# A minibinder against canid phospholipase A2

Target, phospholipase A2: MELPLLCTLLVFAGVIPTQGGIMNLNKMIKQVTRKTPIFSYWLYGCHCGPGGRGQPKDATDWCCQTHDCCYEHLRLHRCRTHTNHYDYTFSHGDIQCSDKGNWCEQQLCACDKEMALCLQRNLDSYQRHLRYYWRPHCRGQTPMC

Starting binder: DDDDDDEKEARKMLRALQKKLWKKDKKLQKKAGKDGDDDDVDAEMEKLLLKLLKQMLQEMKRKAGDADFAELLLRIFHV

Folding the sequences together gives this model.
């Protein structure tokens, strides 16, 4: 139990790379931001990570809200957003989604690529005090997709 | 319907974990002040997060089957 659980944590933290696309979003985020996603983004603000309600706190949180909408669109088209995998390459700061996948895989990669790039371009406004924001404090109208 | 109960329980555990992280982070930021070492705060928070995650994952595994557990993890830990 301890060893498999530790491996699970290290995969989700982005420390152990995975083949075949599992947790590709977290890997992309680490690649372009240099931040470890489970420590820096997983519970950030009101929309990063599981669930989401209220007004996004800042530009970084808006990246997550927009990504939630991107996934919702794909789910309406019957894509499996959390378990479907896709291939991509990363070199010199560029993310290249494979054109070999089916429609769902290509769109999922596009959602995740935009999320990672959104987080990257908003690093200057990243707020450390929001990284574990207590969700019941999220207020205001939840934006519609 | 059983999947809904497991996800609700996992989200309850997550909310409790997040509250503990939020409180500790706030306390450590105040203690560090303007000239505090952000790396020391980050290291302590990361240690706490991993400890709380280990406890949460052990409890989730005990309550869920293996196949349901893996899919639940993907939904909970996706950014």
């Amino acid at each position: 139990m301890e060893l498999p659980l530790l491996c699970t944590l290290l995969v989700f933290a982005g420390v152990i790379p995975t083949q075949g696309g599992i947790m590709n979003l977290n890997k992309m985020i680490k690649q372009v931001t240099r931040k470890t996603p489970i420590f820096s983004y997983w519970l950030y603000g009101c929309h990063c990570g599981p669930g989401g309600r209220g007004q996004p706190k800042d530009a970084t949180d808006w990246c997550c809200q927009t990504h939630d909408c991107c996934y919702e669109h794909l789910r309406l088209h019957r894509c499996r957003t959390h378990t479907n995998h896709y291939d991509y390459t990363f070199s010199h700061g560029d993310i290249q989604c494979s054109d070999k996948g089916n429609w769902c895989e290509q769109q999922l990669c596009a959602c995740d690529k935009e999320m990672a790039l959104c987080l990257q371009r908003n690093l200057d406004s990243y707020q450390r005090h929001l990284r574990y924001y207590w969700r019941p404090h999220c207020r205001g109208q939840t934006p519609m997709c | 319907d059983d999947d809904d109960d497991d996800e609700k329980e996992a989200r309850k555990m997550l909310r409790a974990l997040q509250k503990k992280l939020w409180k500790k982070d706030k306390k450590l930021q105040k203690k560090a002040g303007k000239d505090g070492d952000d790396d020391d705060v980050d290291a302590e928070m990361e240690k706490l997060l991993l400890k709380l995650l280990k406890q949460m994952l052990q409890e989730m595994k005990r309550k869920a089957g293996d196949a349901d557990f893996a899919e639940l993890l993907l939904r909970i830990f996706h950014v």

The binder began as three helices and a short tail. Helix 1 ran from target Trp42, Leu43 and Pro50 to the aromatic stretch at target Tyr132 to Trp134. Helix 2 set acidic residues against target Arg128 and Arg131, and leucines against target Leu9, Ile38 and Phe39. Helix 3 and the tail reached target Phe12, Tyr41, Tyr71 and His82.

All structures and binding effects here came from computation, not measurement. Each mutant was built on the baseline, the best design up to that point. Residues are the binder's unless marked as the target's.

## Around target Trp42 and Phe39

The first mutant had glutamine in place of Arg75, which grazed target Pro50 and His82, and arginine in place of Ile76, whose backbone hydrogen-bonded to target Trp42. Set against the baseline, its predicted binding was far inferior. Neither new residue held a contact, and the binder shifted. Position 76 may tolerate charge poorly.

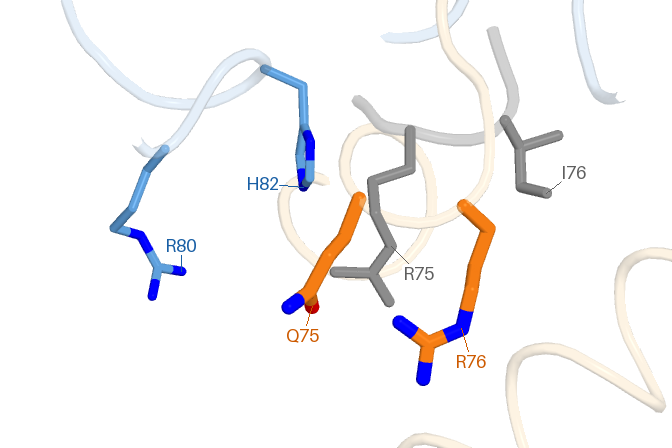
Arginine in place of Ile76 and glutamine in place of Arg75 near target Arg80 and His82, with the old binder overlaid on the new pose (old side chains gray, new orange, target blue). Dashes in these pictures mark polar contacts in a single prediction; only those that persist from model to model count as bonds in the text.

Next came histidine in place of Leu14, which touched target Trp42, Leu43 and Pro50; phenylalanine in place of Leu21, against target Tyr132; and asparagine in place of Asp38, salt-bridged to target Arg128. These seemed to leave predicted affinity lower. His14 bonded to the backbone of target Trp42 and Phe21 added target Leu43, but the salt bridge was gone. Lost charge pairing, or polarity in a hydrophobic patch, may have outweighed the gains.

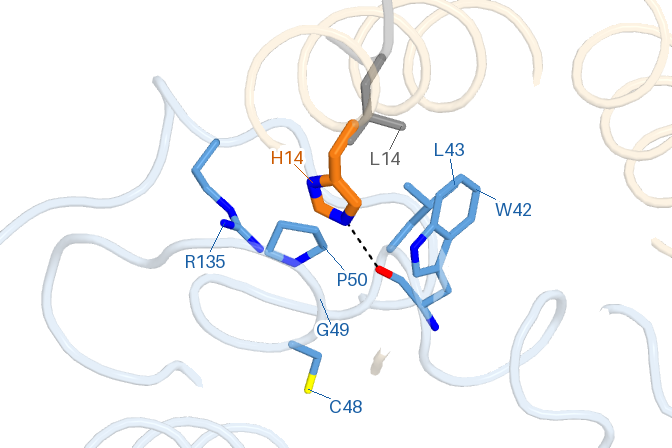
Histidine in place of Leu14, beside target Trp42, Leu43 and Pro50.

Phenylalanine went in place of both Glu46, which lay against target Phe39, and Leu49, which touched target Ile38 and Phe39. Computed affinity decreased relative to the baseline. Phe49 also reached target Trp42 and Tyr132, but Leu50 lost target Phe39 and Leu53 lost target Ile38. The rings probably crowded their neighbours.

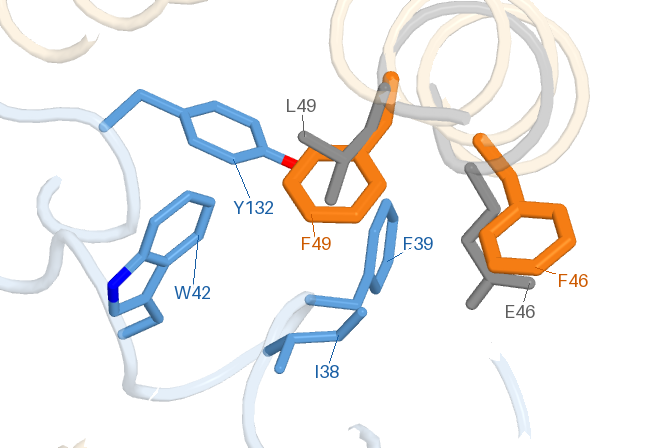
Phenylalanine in place of Leu49 and Glu46, with target Ile38, Phe39, Trp42 and Tyr132.

## The target's aromatic stretch and the binder's third helix

Asparagine went in place of Gln18, which hydrogen-bonded to the backbone of target Leu43 and Tyr133, and methionine in place of Ile76, backbone-bonded to target Trp42. The predicted affinity exceeded that of the baseline, and both changes were carried forward. Asn18 bonded to the backbone of target Tyr132, Tyr133 and Arg135 and touched target Trp134, while Met76 kept the existing bond. The shorter amide may have fitted this stretch better, though neither change was tested alone.

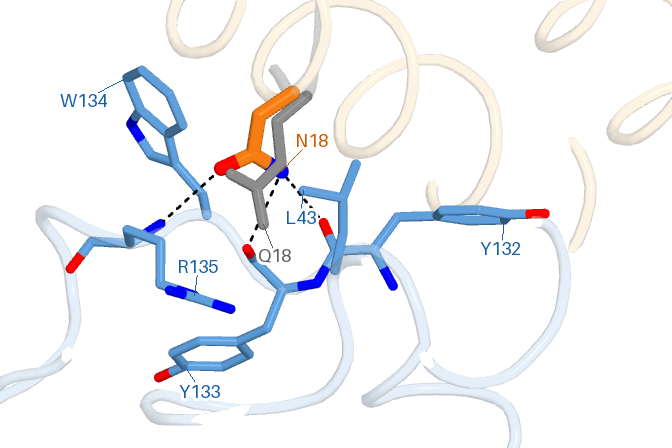
Asparagine in place of Gln18, with target Leu43 and Tyr132 to Arg135.

Another mutant had glutamate in place of Leu73, which touched target Phe12, and valine in place of Leu74, which touched target Met23. Against the new baseline, its modelled binding was inferior. Both positions lost their contacts and the binder moved. A carboxylate and a shorter side chain presumably covered these nonpolar residues poorly.

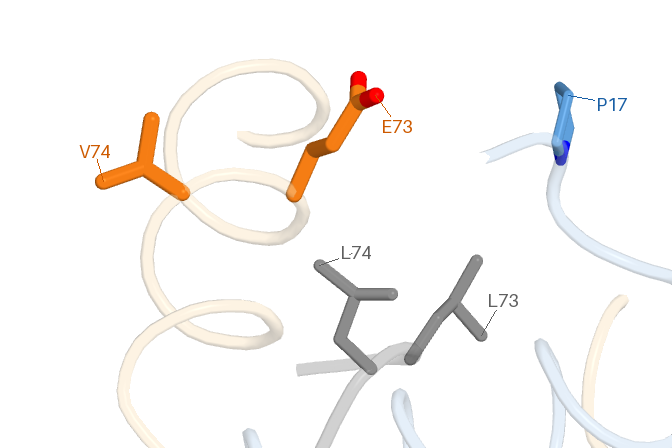
Valine in place of Leu74 and glutamate in place of Leu73 near target Pro17, with the old binder overlaid on the new pose.

Proline went in place of Asp25, which paired with target Arg131 and touched target Tyr132; phenylalanine in place of Leu50, against target Phe39; and arginine in place of Lys61, which had no lasting contact. This appeared to leave expected affinity much lower. The binder could not be placed reliably, so no contacts explained the result. Proline removed the charge and may also have distorted helix 1.

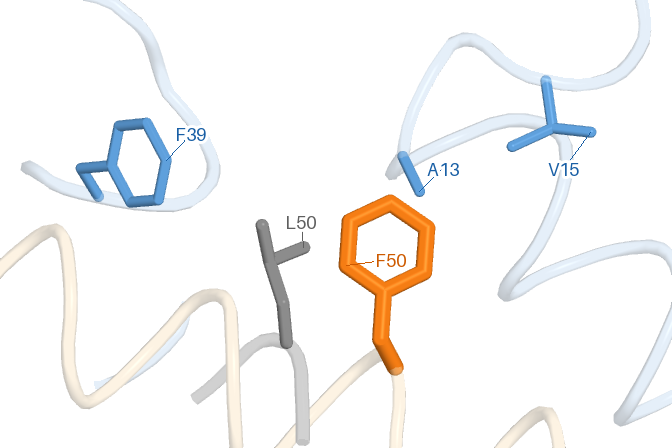
Phenylalanine in place of Leu50, with target Ala13, Val15 and Phe39.

The next mutant carried arginine in place of Glu71, which touched target Thr83, and glutamine in place of Phe77, which lay against target Phe12 and Trp42 and bonded through its backbone to target Asn26. Predicted affinity decreased relative to the baseline. Neither replacement engaged the target, and the pose shifted. Losing hydrophobic cover on target Trp42 was a plausible cause.

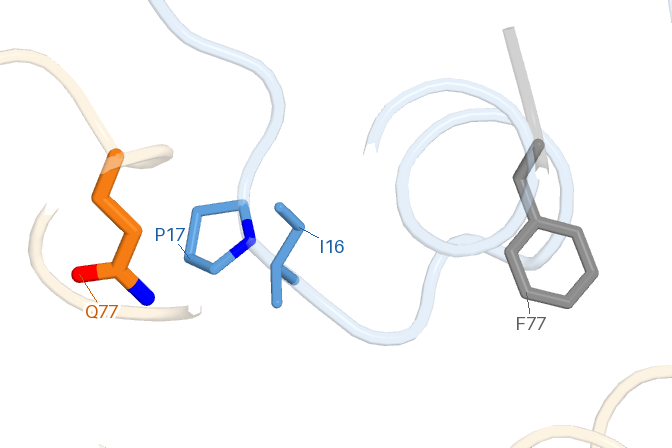
Glutamine in place of Phe77 near target Ile16 and Pro17, with the old binder overlaid on the new pose.

Glutamine went back in place of Asn18, the backbone partner of target Tyr132, Tyr133 and Arg135, with asparagine in place of Asp25, the charge partner of target Arg131. The computed affinity trailed that of the baseline. Of those backbone bonds, Gln18 kept only that to target Tyr133. Asn25 still touched target Tyr132 but made no salt bridge. Either loss could have mattered.

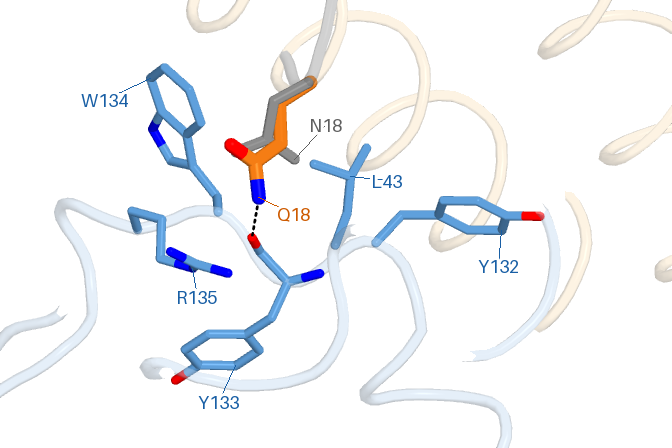
Glutamine in place of Asn18, with target Leu43 and Tyr132 to Arg135.

## The binder's tail and hydrophobic face

Isoleucine went in place of Leu53, against target Leu9 and Trp42; leucine in place of Phe77, against target Phe12 and Trp42; and isoleucine in place of Val79, among target Asn26, Ile29, Pro37, Tyr41 and Trp42. Compared with the baseline, predicted binding was about the same. The nonpolar contacts at these positions survived, although the bonds to target Asn26 did not. Staying hydrophobic may have mattered more than exact shape. The baseline was retained.

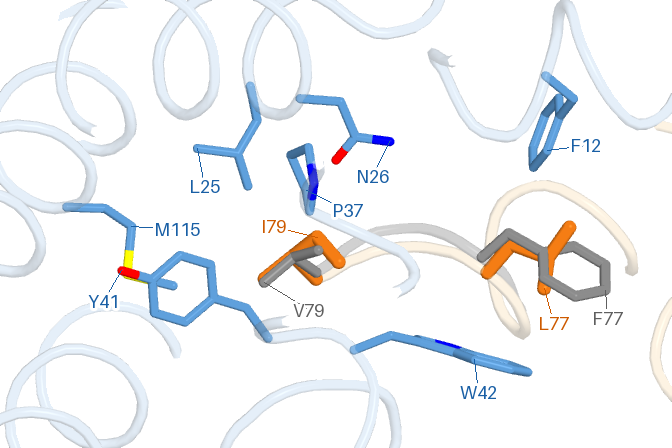
Isoleucine in place of Val79 and leucine in place of Phe77, with target Phe12, Asn26, Tyr41 and Trp42.

Then came histidine in place of Trp22, which touched target Tyr133, Trp134 and His137; glutamate in place of Asp38, paired with target Arg128; and glutamine in place of His78, which met target Leu25, Tyr71 and His82. These seemed to leave predicted affinity roughly where it was, and were not kept. His22 bonded to the backbone of target Tyr132, perhaps offsetting reduced packing. Glu38 preserved the salt bridge, and Gln78 the hydrogen bond to target Tyr71.

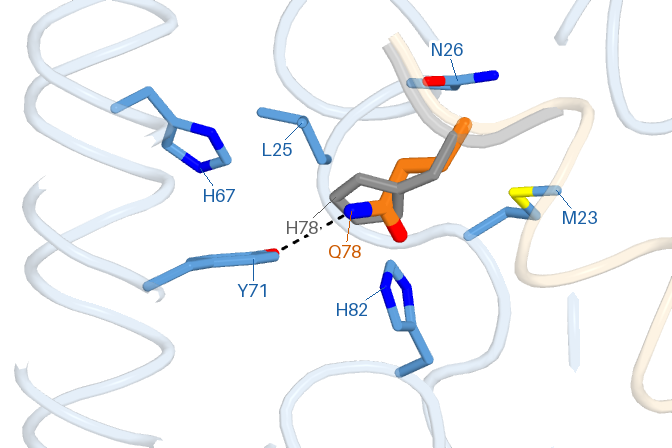
Glutamine in place of His78, with target Met23, Leu25, Tyr71 and His82.

Glutamate went in place of Leu14, against target Trp42 and Pro50, and isoleucine in place of Leu49, against target Ile38, Phe39 and Tyr132. Modelled affinity decreased sharply relative to the baseline. Glu14 lost target Trp42, and Ile49 lost target Ile38. Putting charge in a nonpolar patch was probably costly, and isoleucine's branching near the backbone may have fitted less well.

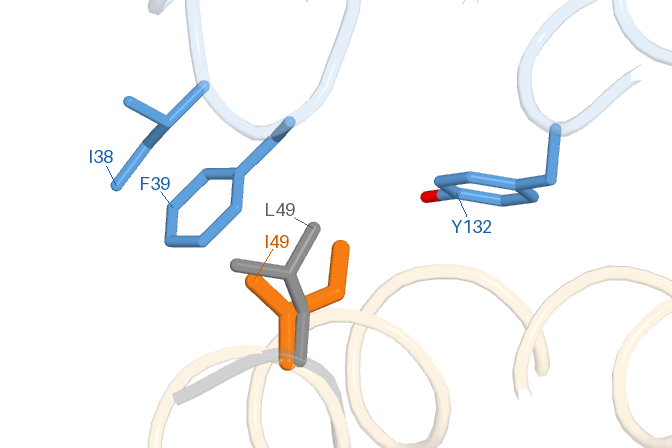
Isoleucine in place of Leu49, with target Ile38, Phe39 and Tyr132.

Isoleucine went in place of Leu57, against target Leu5 and Leu9; leucine in place of Phe77, against target Phe12 and Trp42; and glutamine in place of His78, hydrogen-bonded to target Tyr71. The predicted affinity exceeded the baseline's, and all three changes were carried forward. Ile57 kept target Leu9 and Leu77 kept target Trp42, while Gln78 touched target Ile22 and Tyr71 and bonded to target His82. The rearranged tail may have helped, but Leu77 and Gln78 had each appeared in a neutral mutant, and no single change could be credited.

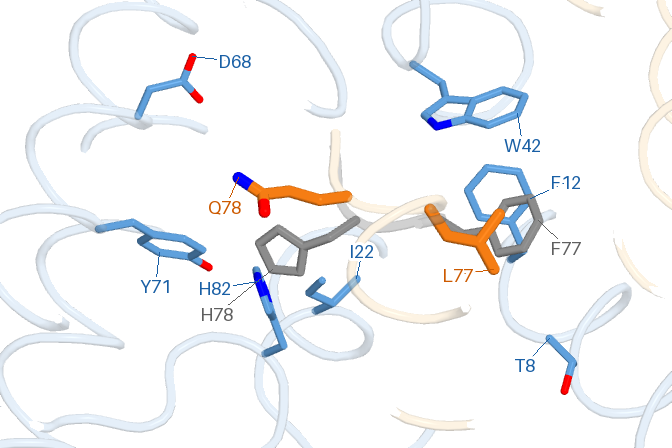
Glutamine in place of His78 and leucine in place of Phe77, with target Ile22, Trp42, Tyr71 and His82.

## Around target Arg131 and Tyr132

The next mutant had phenylalanine in place of Leu14, against target Trp42 and Pro50; histidine in place of Asp25, paired with target Arg131; and glutamine in place of Asp38, paired with target Arg128. Set against this baseline, its computed binding was far inferior. Phe14 added target Leu43, but both salt bridges disappeared and the binder shifted. A new pairing of Asp39 with target Arg128 apparently did not compensate.

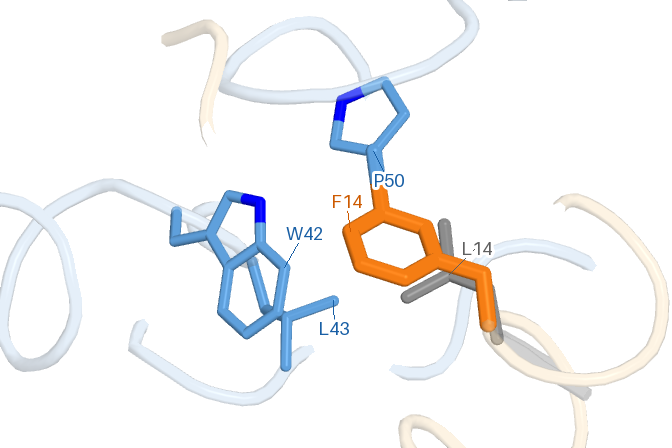
Phenylalanine in place of Leu14, with target Trp42, Leu43 and Pro50.

Methionine went in place of Leu21, against target Tyr132; aspartate in place of Glu46, against target Phe39; and isoleucine in place of Gln78, which met target Ile22, Tyr71 and His82. This appeared to leave predicted affinity lower. Met21 and Asp46 kept their partners. Ile78 touched target Met23 and His82, but its side chain could not hydrogen-bond, which may explain the decline.

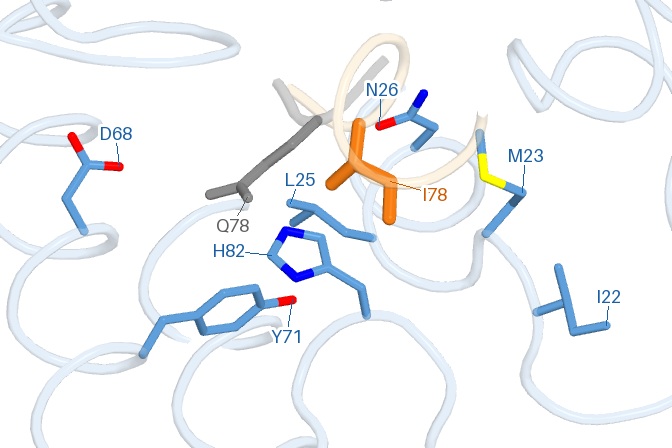
Isoleucine in place of Gln78, with target Ile22, Met23, Tyr71 and His82.

Histidine went in place of both Trp22, which covered target Tyr132 to Trp134 and His137, and Asp25, paired with target Arg131. Expected affinity decreased greatly relative to the baseline. His22 touched target Trp134 and bonded to the backbone of target Tyr132, while His25 made no salt bridge and the binder moved. Since His22 had been tolerated in another mutant, position 25 was the likelier cause.

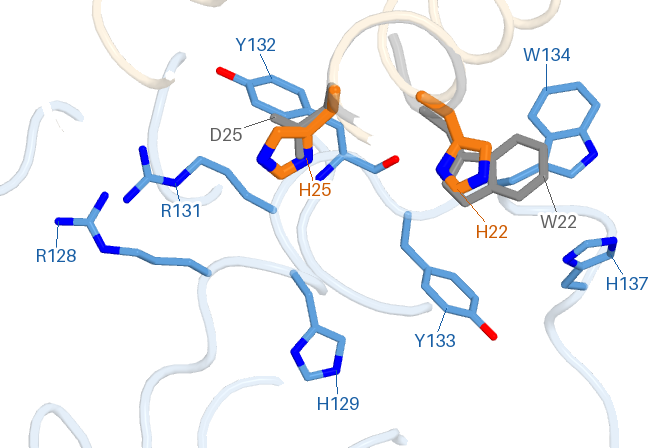
Histidine in place of Trp22 and Asp25, with target Arg131, Tyr132, Trp134 and His137.

Histidine in place of Asp25, the partner of target Arg131, was also combined with glutamate in place of Arg75, which touched target His82. The predicted affinity trailed the baseline's by a wide margin. His25 lay against target His129 and Tyr132 without a salt bridge, and Glu75 held no contact. As in the other His25 mutants, Asn18 lost its bond to target Tyr132, suggesting that Asp25 helped seat helix 1. The charge reversal at position 75 may also have contributed.

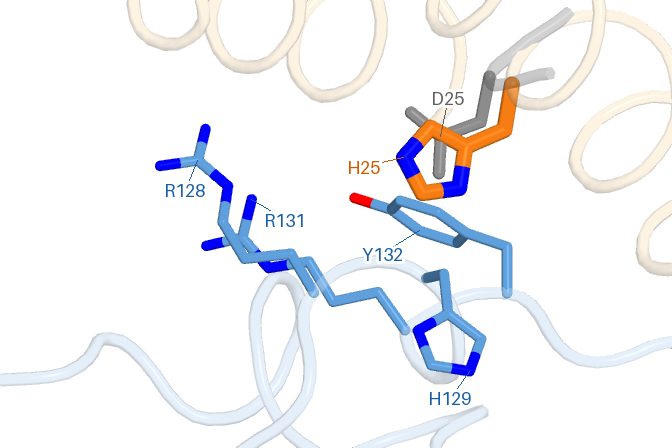
Histidine in place of Asp25, with target Arg128, His129, Arg131 and Tyr132.

## The whole interface

The best design overall: DDDDDDEKEARKMLRALNKKLWKKDKKLQKKAGKDGDDDDVDAEMEKLLLKLLKQMIQEMKRKAGDADFAELLLRMLQV

It carried Asn18, Ile57, Met76, Leu77 and Gln78. Its interface was modelled with confidence, and it was predicted to bind better than the starting binder.

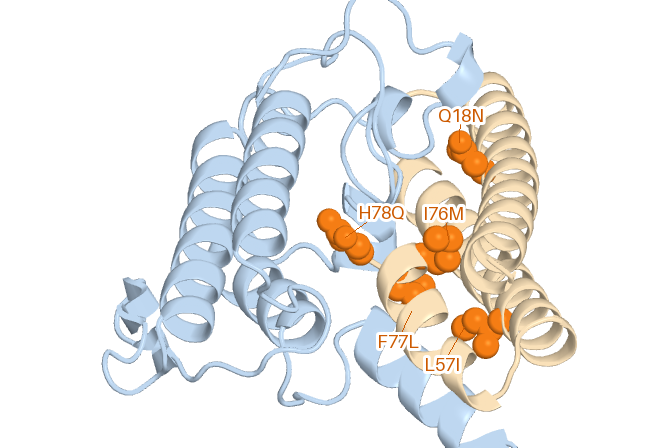
The final complex, with the target pale blue, the binder pale orange and the side chains that differ from the start as orange spheres.

Because changes always came in groups, the preferences at each position remained inferences. The predictions favored acidic side chains facing target Arg128 and Arg131: aspartate at binder position 25 and aspartate or glutamate at 38, alongside the unvaried Asp42. Every mutant lacking Asp25 fared worse. They also favored asparagine at 18 for the target backbone around Tyr133, an aromatic ring at 22, and a hydrogen-bonding side chain such as glutamine at 78.

On the nonpolar surface around target Ile38, Phe39 and Trp42, the predictions favored leucine at binder positions 14 and 49, with hydrophobic residues at 53, 76, 77 and 79. They disfavored combinations that put charge at 14, 73 or 76, a polar amide at 77 or bulky rings at 46 and 49, and those that replaced Arg75 or gave up the salt bridges.